The target is a putative haloacid dehalogenase-like hydrolase from Alphaproteobacteria. The site considered here is mostly helical, with adjoining loops, and mixes nonpolar side chains with charged ones.

Target sequence: MTVRLAIFDFDGTLADSYPWFAANFNSMAERWRVPRLSAEELEAMRDTGARTLIAHLGVPSWKLPLIAADMKRRMARDIGSLPLFDGVPALLAGLRAAGTTVAVLTSNSEPNVRRVMGPEVAENVDRFVCGTALFGKAPKLRRLLRDLRVPAAEALSIGDEIRDLDAAREAGVPFAGVAWGYTRPAALAAAGADPVFDTVAGMAAGLGVRL

The starting design is a 68-residue minibinder: MELTRDEFRDFLRTVFAYAGVVGLPTEPIRRIIREAADIDEAVERIMAYLSANPNPDDLDRVFRRFID

Predicted complex (target, then binder):
Amino acid sequence: MTVRLAIFDFDGTLADSYPWFAANFNSMAERWRVPRLSAEELEAMRDTGARTLIAHLGVPSWKLPLIAADMKRRMARDIGSLPLFDGVPALLAGLRAAGTTVAVLTSNSEPNVRRVMGPEVAENVDRFVCGTALFGKAPKLRRLLRDLRVPAAEALSIGDEIRDLDAAREAGVPFAGVAWGYTRPAALAAAGADPVFDTVAGMAAGLGVRL
Amino acid sequence: MELTRDEFRDFLRTVFAYAGVVGLPTEPIRRIIREAADIDEAVERIMAYLSANPNPDDLDRVFRRFID
Repeated sequence: MTVRLAIFDFDGTLADSYPWFAANFNSMAERWRVPRLSAEELEAMRDTGARTLIAHLGVPSWKLPLIAADMKRRMARDIGSLPLFDGVPALLAGLRAAGTTVAVLTSNSEPNVRRVMGPEVAENVDRFVCGTALFGKAPKLRRLLRDLRVPAAEALSIGDEIRDLDAAREAGVPFAGVAWGYTRPAALAAAGADPVFDTVAGMAAGLGVRL
Repeated sequence: MELTRDEFRDFLRTVFAYAGVVGLPTEPIRRIIREAADIDEAVERIMAYLSANPNPDDLDRVFRRFID
């Protein structure tokens, strides 16, 4: 497989933000009158994905944009505690050196993404597509392919949640999952993700980069 | 539950974006904003207007995009 364009989700794929999410879930839940979860319950919800979690908690959909905006603001306040996964800086530099185009496609804000990466790492990213996708990620994926003149078969969408897989399928873009993010690898595989990378080093190797 | 004015503005941004996607008239939404006694009433009436449309699944689907 020749990958000319690697399209990465951010949270849970490049950035190790799940510990922050877990630590801040109940504070958000109190603000929005969403049921609180124990640490055990939060961990169990990684088996099911965000859509199932929201349905089980009974969150009215009209609150979701507000909750998302609130969590981005909370993250911005805590930005110094949000690391990239080990190996990600070297991966992105290696992809650039190999001539692979790198894009980040995320609902997170571009200021948050750039602050977590730092300027040196961010220089290895060719396109930042950040912020809420009102029409879903699939149109943004198709727009990226069109703008960069890359056939879908030569792109790879890489993410840590079932929603990322669904968006890639809708856009006709090949997808690879990662095992270290918000959704457990077994849940990704059960939804049809193939491959699912076990480590950042394994992902780099799959993309033709030796860390 | 009480939204702040900034939160209500964020809500309205989403509502007008949704209306544009599905081709809903926006004047009833603007009238609700002008006439509602407070933010909570405005939210309730706006959601009732949106939900009365032919495909309420589109409403839920668009709002869920914010957690993608």

Every structure and outcome below is computed, and none comes from a binding experiment. Each mutant is made from, and compared with, the best design so far, called the template. Residues belong to the binder unless assigned to the target.

What does F11M/I67A do to the starting design? F11 lies in helix 1 and I67 in helix 4, but their partners are unknown because the starting design cannot be placed reliably on the target. Predicted binding is reduced. The mutant's placement is also uncertain, so contacts offer no explanation.

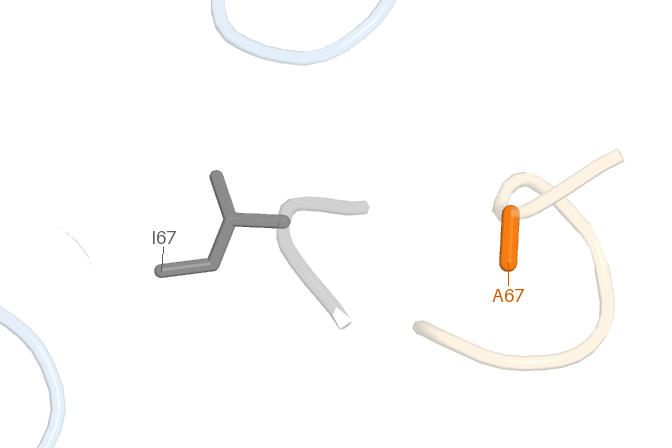
I67A in overlaid structures, with the old side chain gray and the new one orange; target residues, blue in close-ups, are too distant to appear here. Each close-up shows one of several predicted models, with close polar atoms joined by dashes; the description keeps to bonds found in a majority of the models.

How does M1R/L3V fare? Both positions are in the N-terminal loop, with no known partners. The calculation disfavors the pair. Adding a positive charge and shortening a nonpolar side chain leaves the binding mode unresolved.

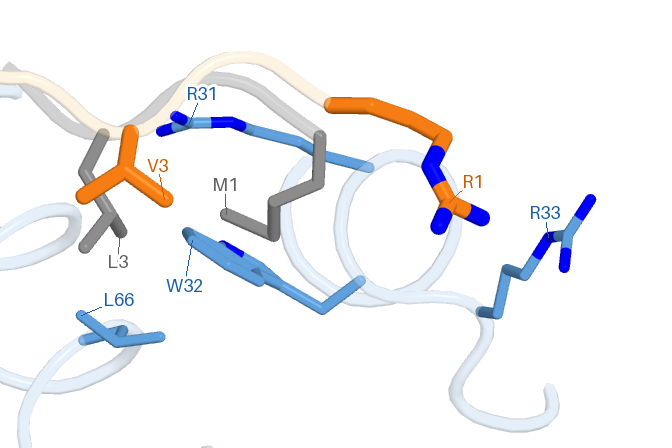
M1R/L3V in an overlay with target R31, W32, R33 and L66.

What follows from E7W/D60N/D68N? It removes acids from helix 1, helix 4 and the C-terminus, none with assignable contacts. This is expected to hurt. No dependable complex emerges to show why.

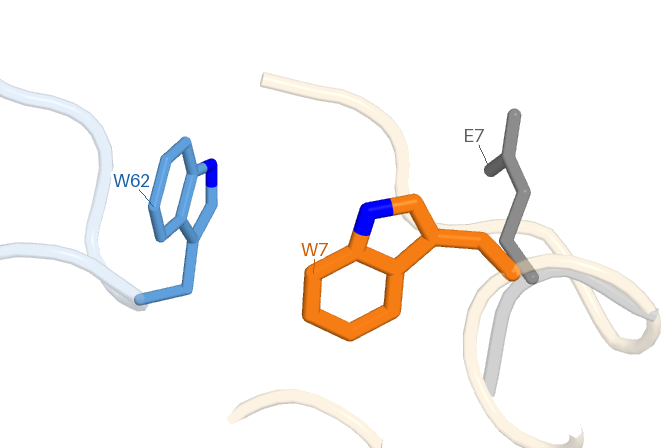
E7W in an overlay with target W62.

Does L3M/F63Y make a difference? Neither L3 in the opening loop nor F63 in helix 4 has an established partner. The mutant is predicted to bind worse. Its orientation remains uncertain, and the starting design stays the template.

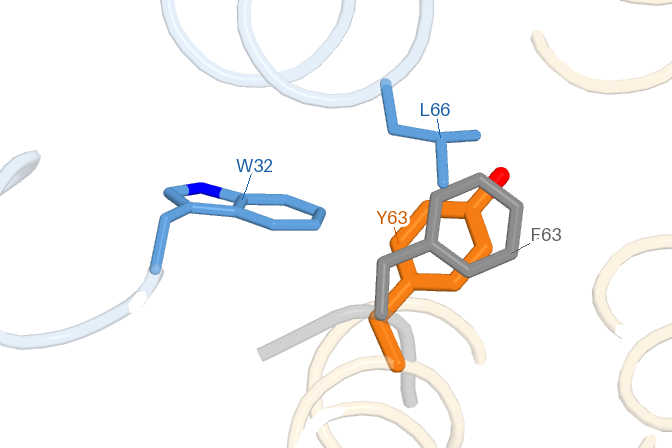
F63Y in an overlay with target W32 and L66.

What about F63I/R65Y? Both old residues sit in helix 4, again without defined contacts. Predicted binding is greatly improved, and this mutant becomes the template. The binder now has a credible position, with I63 against target R51 and I54, and Y65 against target L134 and F135. A branched aliphatic residue may fit the first patch, while an aromatic ring probably suits the nonpolar loop better than arginine does. Neither change can be credited alone.

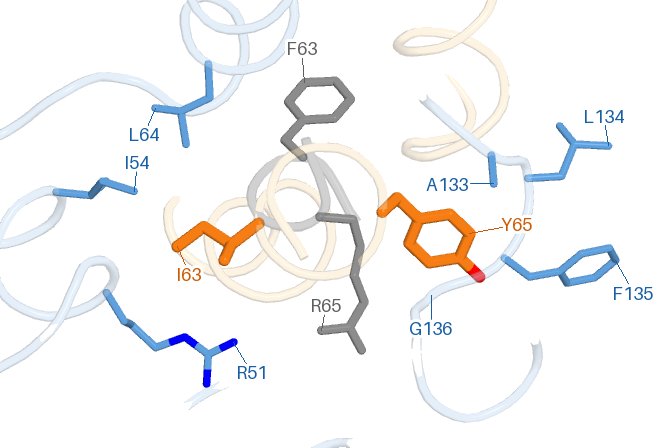
F63I/R65Y with target R51, I54, L134 and F135.

How does the template respond to D10L/L50F? D10 in helix 1 forms a salt bridge with target R73, and L50 in helix 3 rests on target W62. The pair is predicted to be damaging. L10 touches target A69 instead, F50 keeps the tryptophan contact, and E7 picks up the bridge to target R73. M1 and S51 lose contact with target R31 and W62, respectively, so the cost may include disturbed packing nearby.

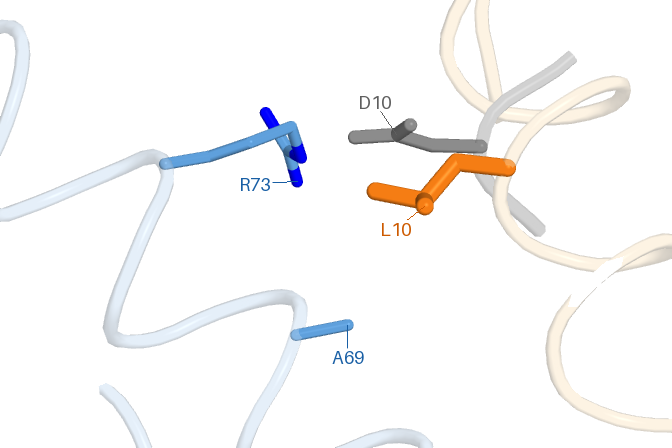
D10L with target A69 and R73.

Does acid length matter in E7D/D60E? E7 lies against target R73 and pairs with target R77, while D60 only grazes target R51. Predicted binding is reduced. E60 gains a salt bridge to that arginine, but D7 holds no lasting contact, and M1 leaves target R31. Glutamate's extra reach at position 7 may be worth more than the new bridge.

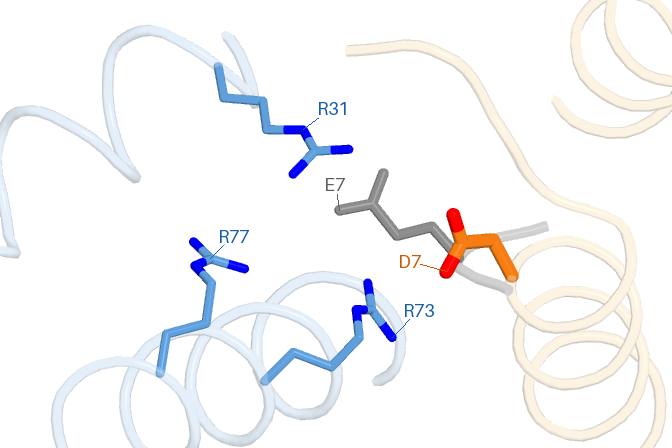
E7D with target R31, R73 and R77.

What happens with I63P/D68Y? I63 sits against target R51 and I54, and D68 forms a salt bridge with target R163. The calculation strongly disfavors this mutant, which can no longer be positioned with confidence. Proline may distort helix 4, and tyrosine cannot replace the aspartate's charge.

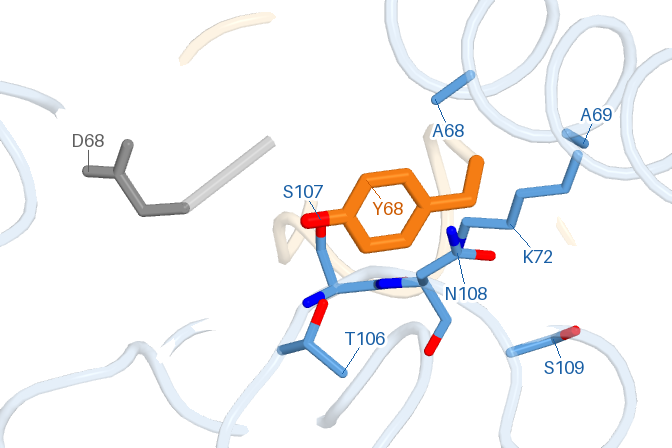
D68Y in an overlay with target A68, K72, S107 and N108.

What is the effect of E7Y/T14Y/D68Q? E7 and D68 pair with target R77 and R163, respectively, and T14 nestles against target P65 and L66. The mutant is predicted to bind far worse and has no reliable placement. Losing two acids, crowding position 14, or both could be responsible.

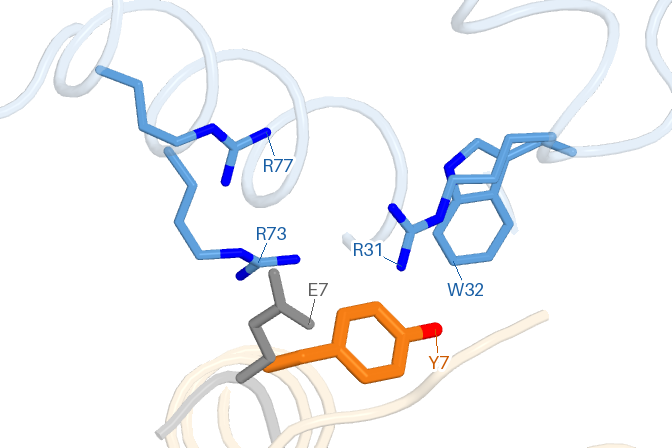
E7Y in an overlay with target R31, W32, R73 and R77.

How do the loop changes L3F/P54D fare? L3 just brushes target R31, and P54 has no consistent partner. They are expected to help, and both enter the template. F3 makes only glancing contact with target R31 and W32. D54, however, hydrogen-bonds to the backbone of target S61 and W62 and to that serine's side chain. Aspartate is well suited to accepting bonds from exposed amides at the start of a helix, which plausibly contributes here. E2 also gains a backbone hydrogen bond to target R31, and M47 meets target W32.

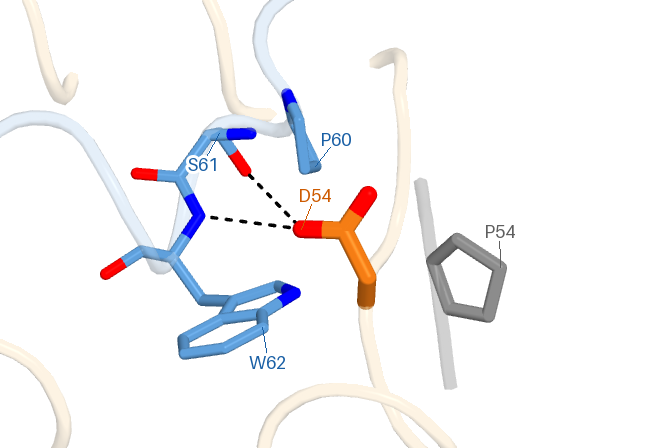
P54D with target P60, S61 and W62.

What do the two tryptophans of Y18W/S51W bring? Y18 in helix 1 covers target S61, W62 and P65, and S51 in helix 3 touches target W62. Predicted binding is reduced. W18 adds a hydrogen bond to target S61, and W51 spreads over target P60, W62 and K63. Yet D54 loses its bond to the backbone of target W62, and V62 parts from target P65. The added bulk may displace more useful contacts.

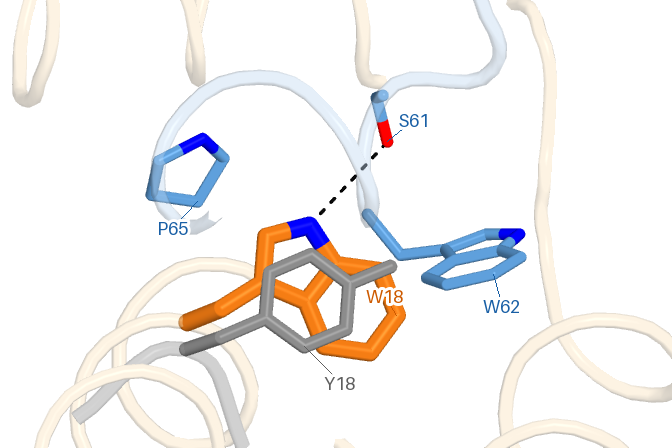
Y18W with target S61, W62 and P65.

Where does I63Q/I67Y lead? I63 contacts target R51 and I54, while I67 touches target L64 and bonds through its own backbone to target S107 and R163. The calculation disfavors the combination. Q63 keeps the same neighbors. Y67 reaches target A68 and bonds to the backbone of target L64, but the bond to target S107 disappears, as does D68's salt bridge. Those losses, or a polar residue against target I54, could explain the result.

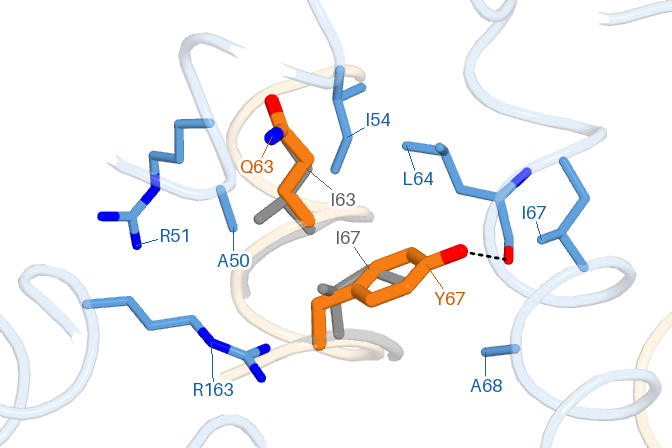
I63Q/I67Y with target R51, I54, L64, A68 and R163.

What does D6E/D38S/F66A do? D6 in helix 1 and D38 in a loop have no persistent target contacts, whereas F66 in helix 4 lies on target P65 and T132. The trio is predicted to be advantageous and is carried forward. A66 retains only target P65, and I67 leaves target L64. Y65 now contacts and hydrogen-bonds to target T132 and forms a backbone-to-backbone bond with target A133. Removing the ring may give Y65 room, although the other two changes could contribute.

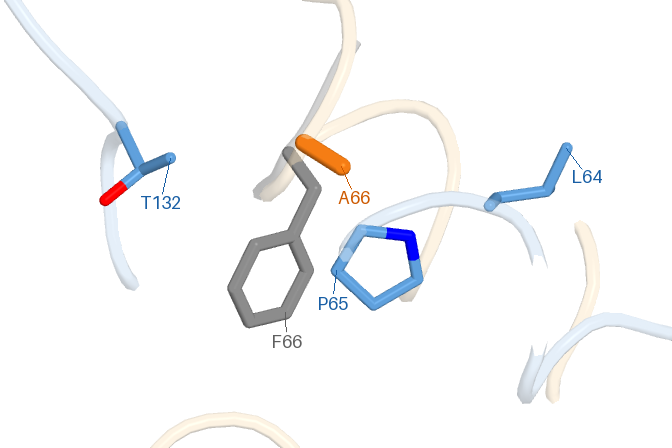
F66A with target L64, P65 and T132.

How do the added acids of M1E/L59E perform? M1 leans on target R31 and W32, and L59 in helix 4 on target S61. They are expected to hurt. E1 forms salt bridges with target R31 and R74, and E59 stays beside the serine, but D54 loses its hydrogen bonds to target S61 and W62. A second acid near that spot may repel D54.

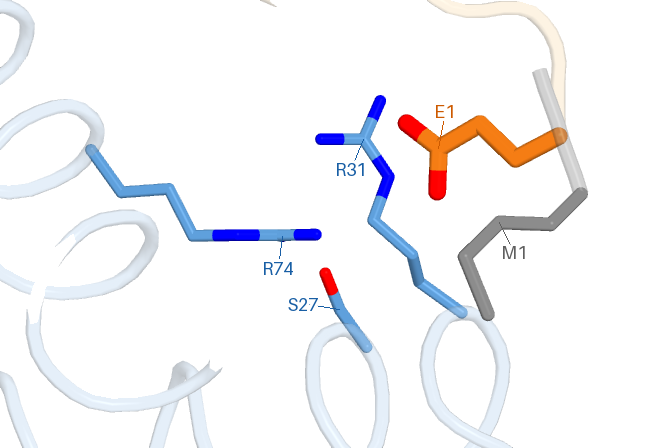
M1E in an overlay with target S27, R31 and R74.

What comes of S51F/D54T? S51 touches target W62, and D54 bonds to the helix start at target S61 and W62. Predicted binding is sharply reduced, with no trustworthy arrangement left to inspect. Threonine probably cannot reproduce the carboxylate's bonds, and phenylalanine may crowd the same region, as tryptophan at position 51 appears to do.

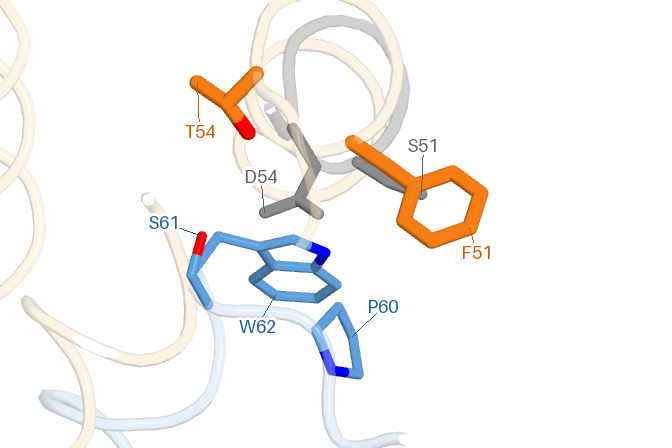
S51F/D54T in an overlay with target P60, S61 and W62.

How does F11L/A66Y compare with the template? F11 contacts target L66, and A66 contacts target P65. The mutant is predicted to bind worse. L11 keeps its partner, while Y66 extends to target T132. Y65 gives up its bonds to target T132 and A133, bonding to the backbone of target L134 instead. This echoes F66 and suggests that a ring at position 66 competes with Y65 for space.

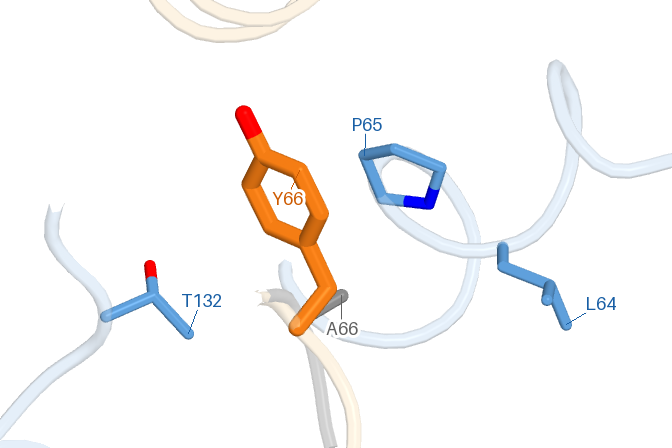
A66Y with target L64, P65 and T132.

What happens to helix 4 with L59I/I63H/R64K? L59 touches target S61, I63 meets target R51 and I54, and R64 pairs with target E170 despite lying near the positive target R51. The set is predicted to be very damaging. I59 adds contact with target L64 and K64 keeps the salt bridge, but H63 only skims its neighbors. D54's bonds to the target backbone and Y65's bond to target T132 also vanish. A poor fit at position 63 may unsettle both regions.

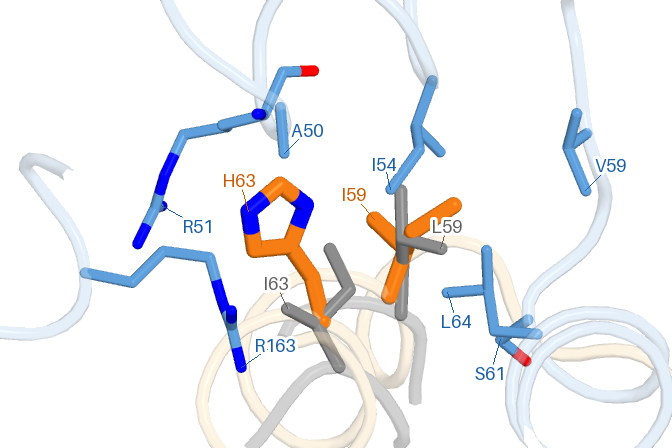
L59I/I63H with target R51, I54, S61 and L64.

The best design overall carries L3F/D6E/D38S/P54D/F63I/R65Y/F66A. It has a confidently modelled interface and is predicted to bind far better than the starting design.

Its sequence: MEFTREEFRDFLRTVFAYAGVVGLPTEPIRRIIREAASIDEAVERIMAYLSANDNPDDLDRVIRYAID

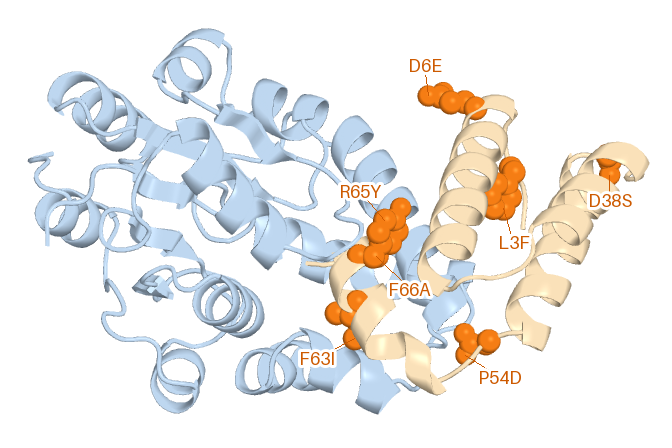
The whole final complex, with the target pale blue, the binder pale orange and side chains that differ from the start as orange spheres.

Against this target, the predictions favor an interface built around helix 4 and the loop before it, although changes made in groups leave each single preference an inference. Position 63 appears to want a branched nonpolar residue against target R51 and I54. Tyrosine at 65 suits the target's T132 to L134 loop, particularly with a small neighbor at 66. Aspartate at 54 supplies hydrogen bonds to target S61 and W62.

Around these positions, the favored design uses F11, T14, Y18, M47, L50 and V62 to cover the nonpolar surface formed by target W32, W62, P65 and L66. Its acids E7, D10 and D60 pair with target R31, R73 and R51, respectively, while R64 meets target E170 and the backbone of I67 bonds to target S107 and R163.

The predictions argue against proline, polar or aromatic residues at 63, large rings at 51 or 66, an acid at 59, and shortening or removing the acids at 7 and 10. An extra contact is not expected to pay when it comes at the cost of the hydrogen bonds made by D54 or Y65.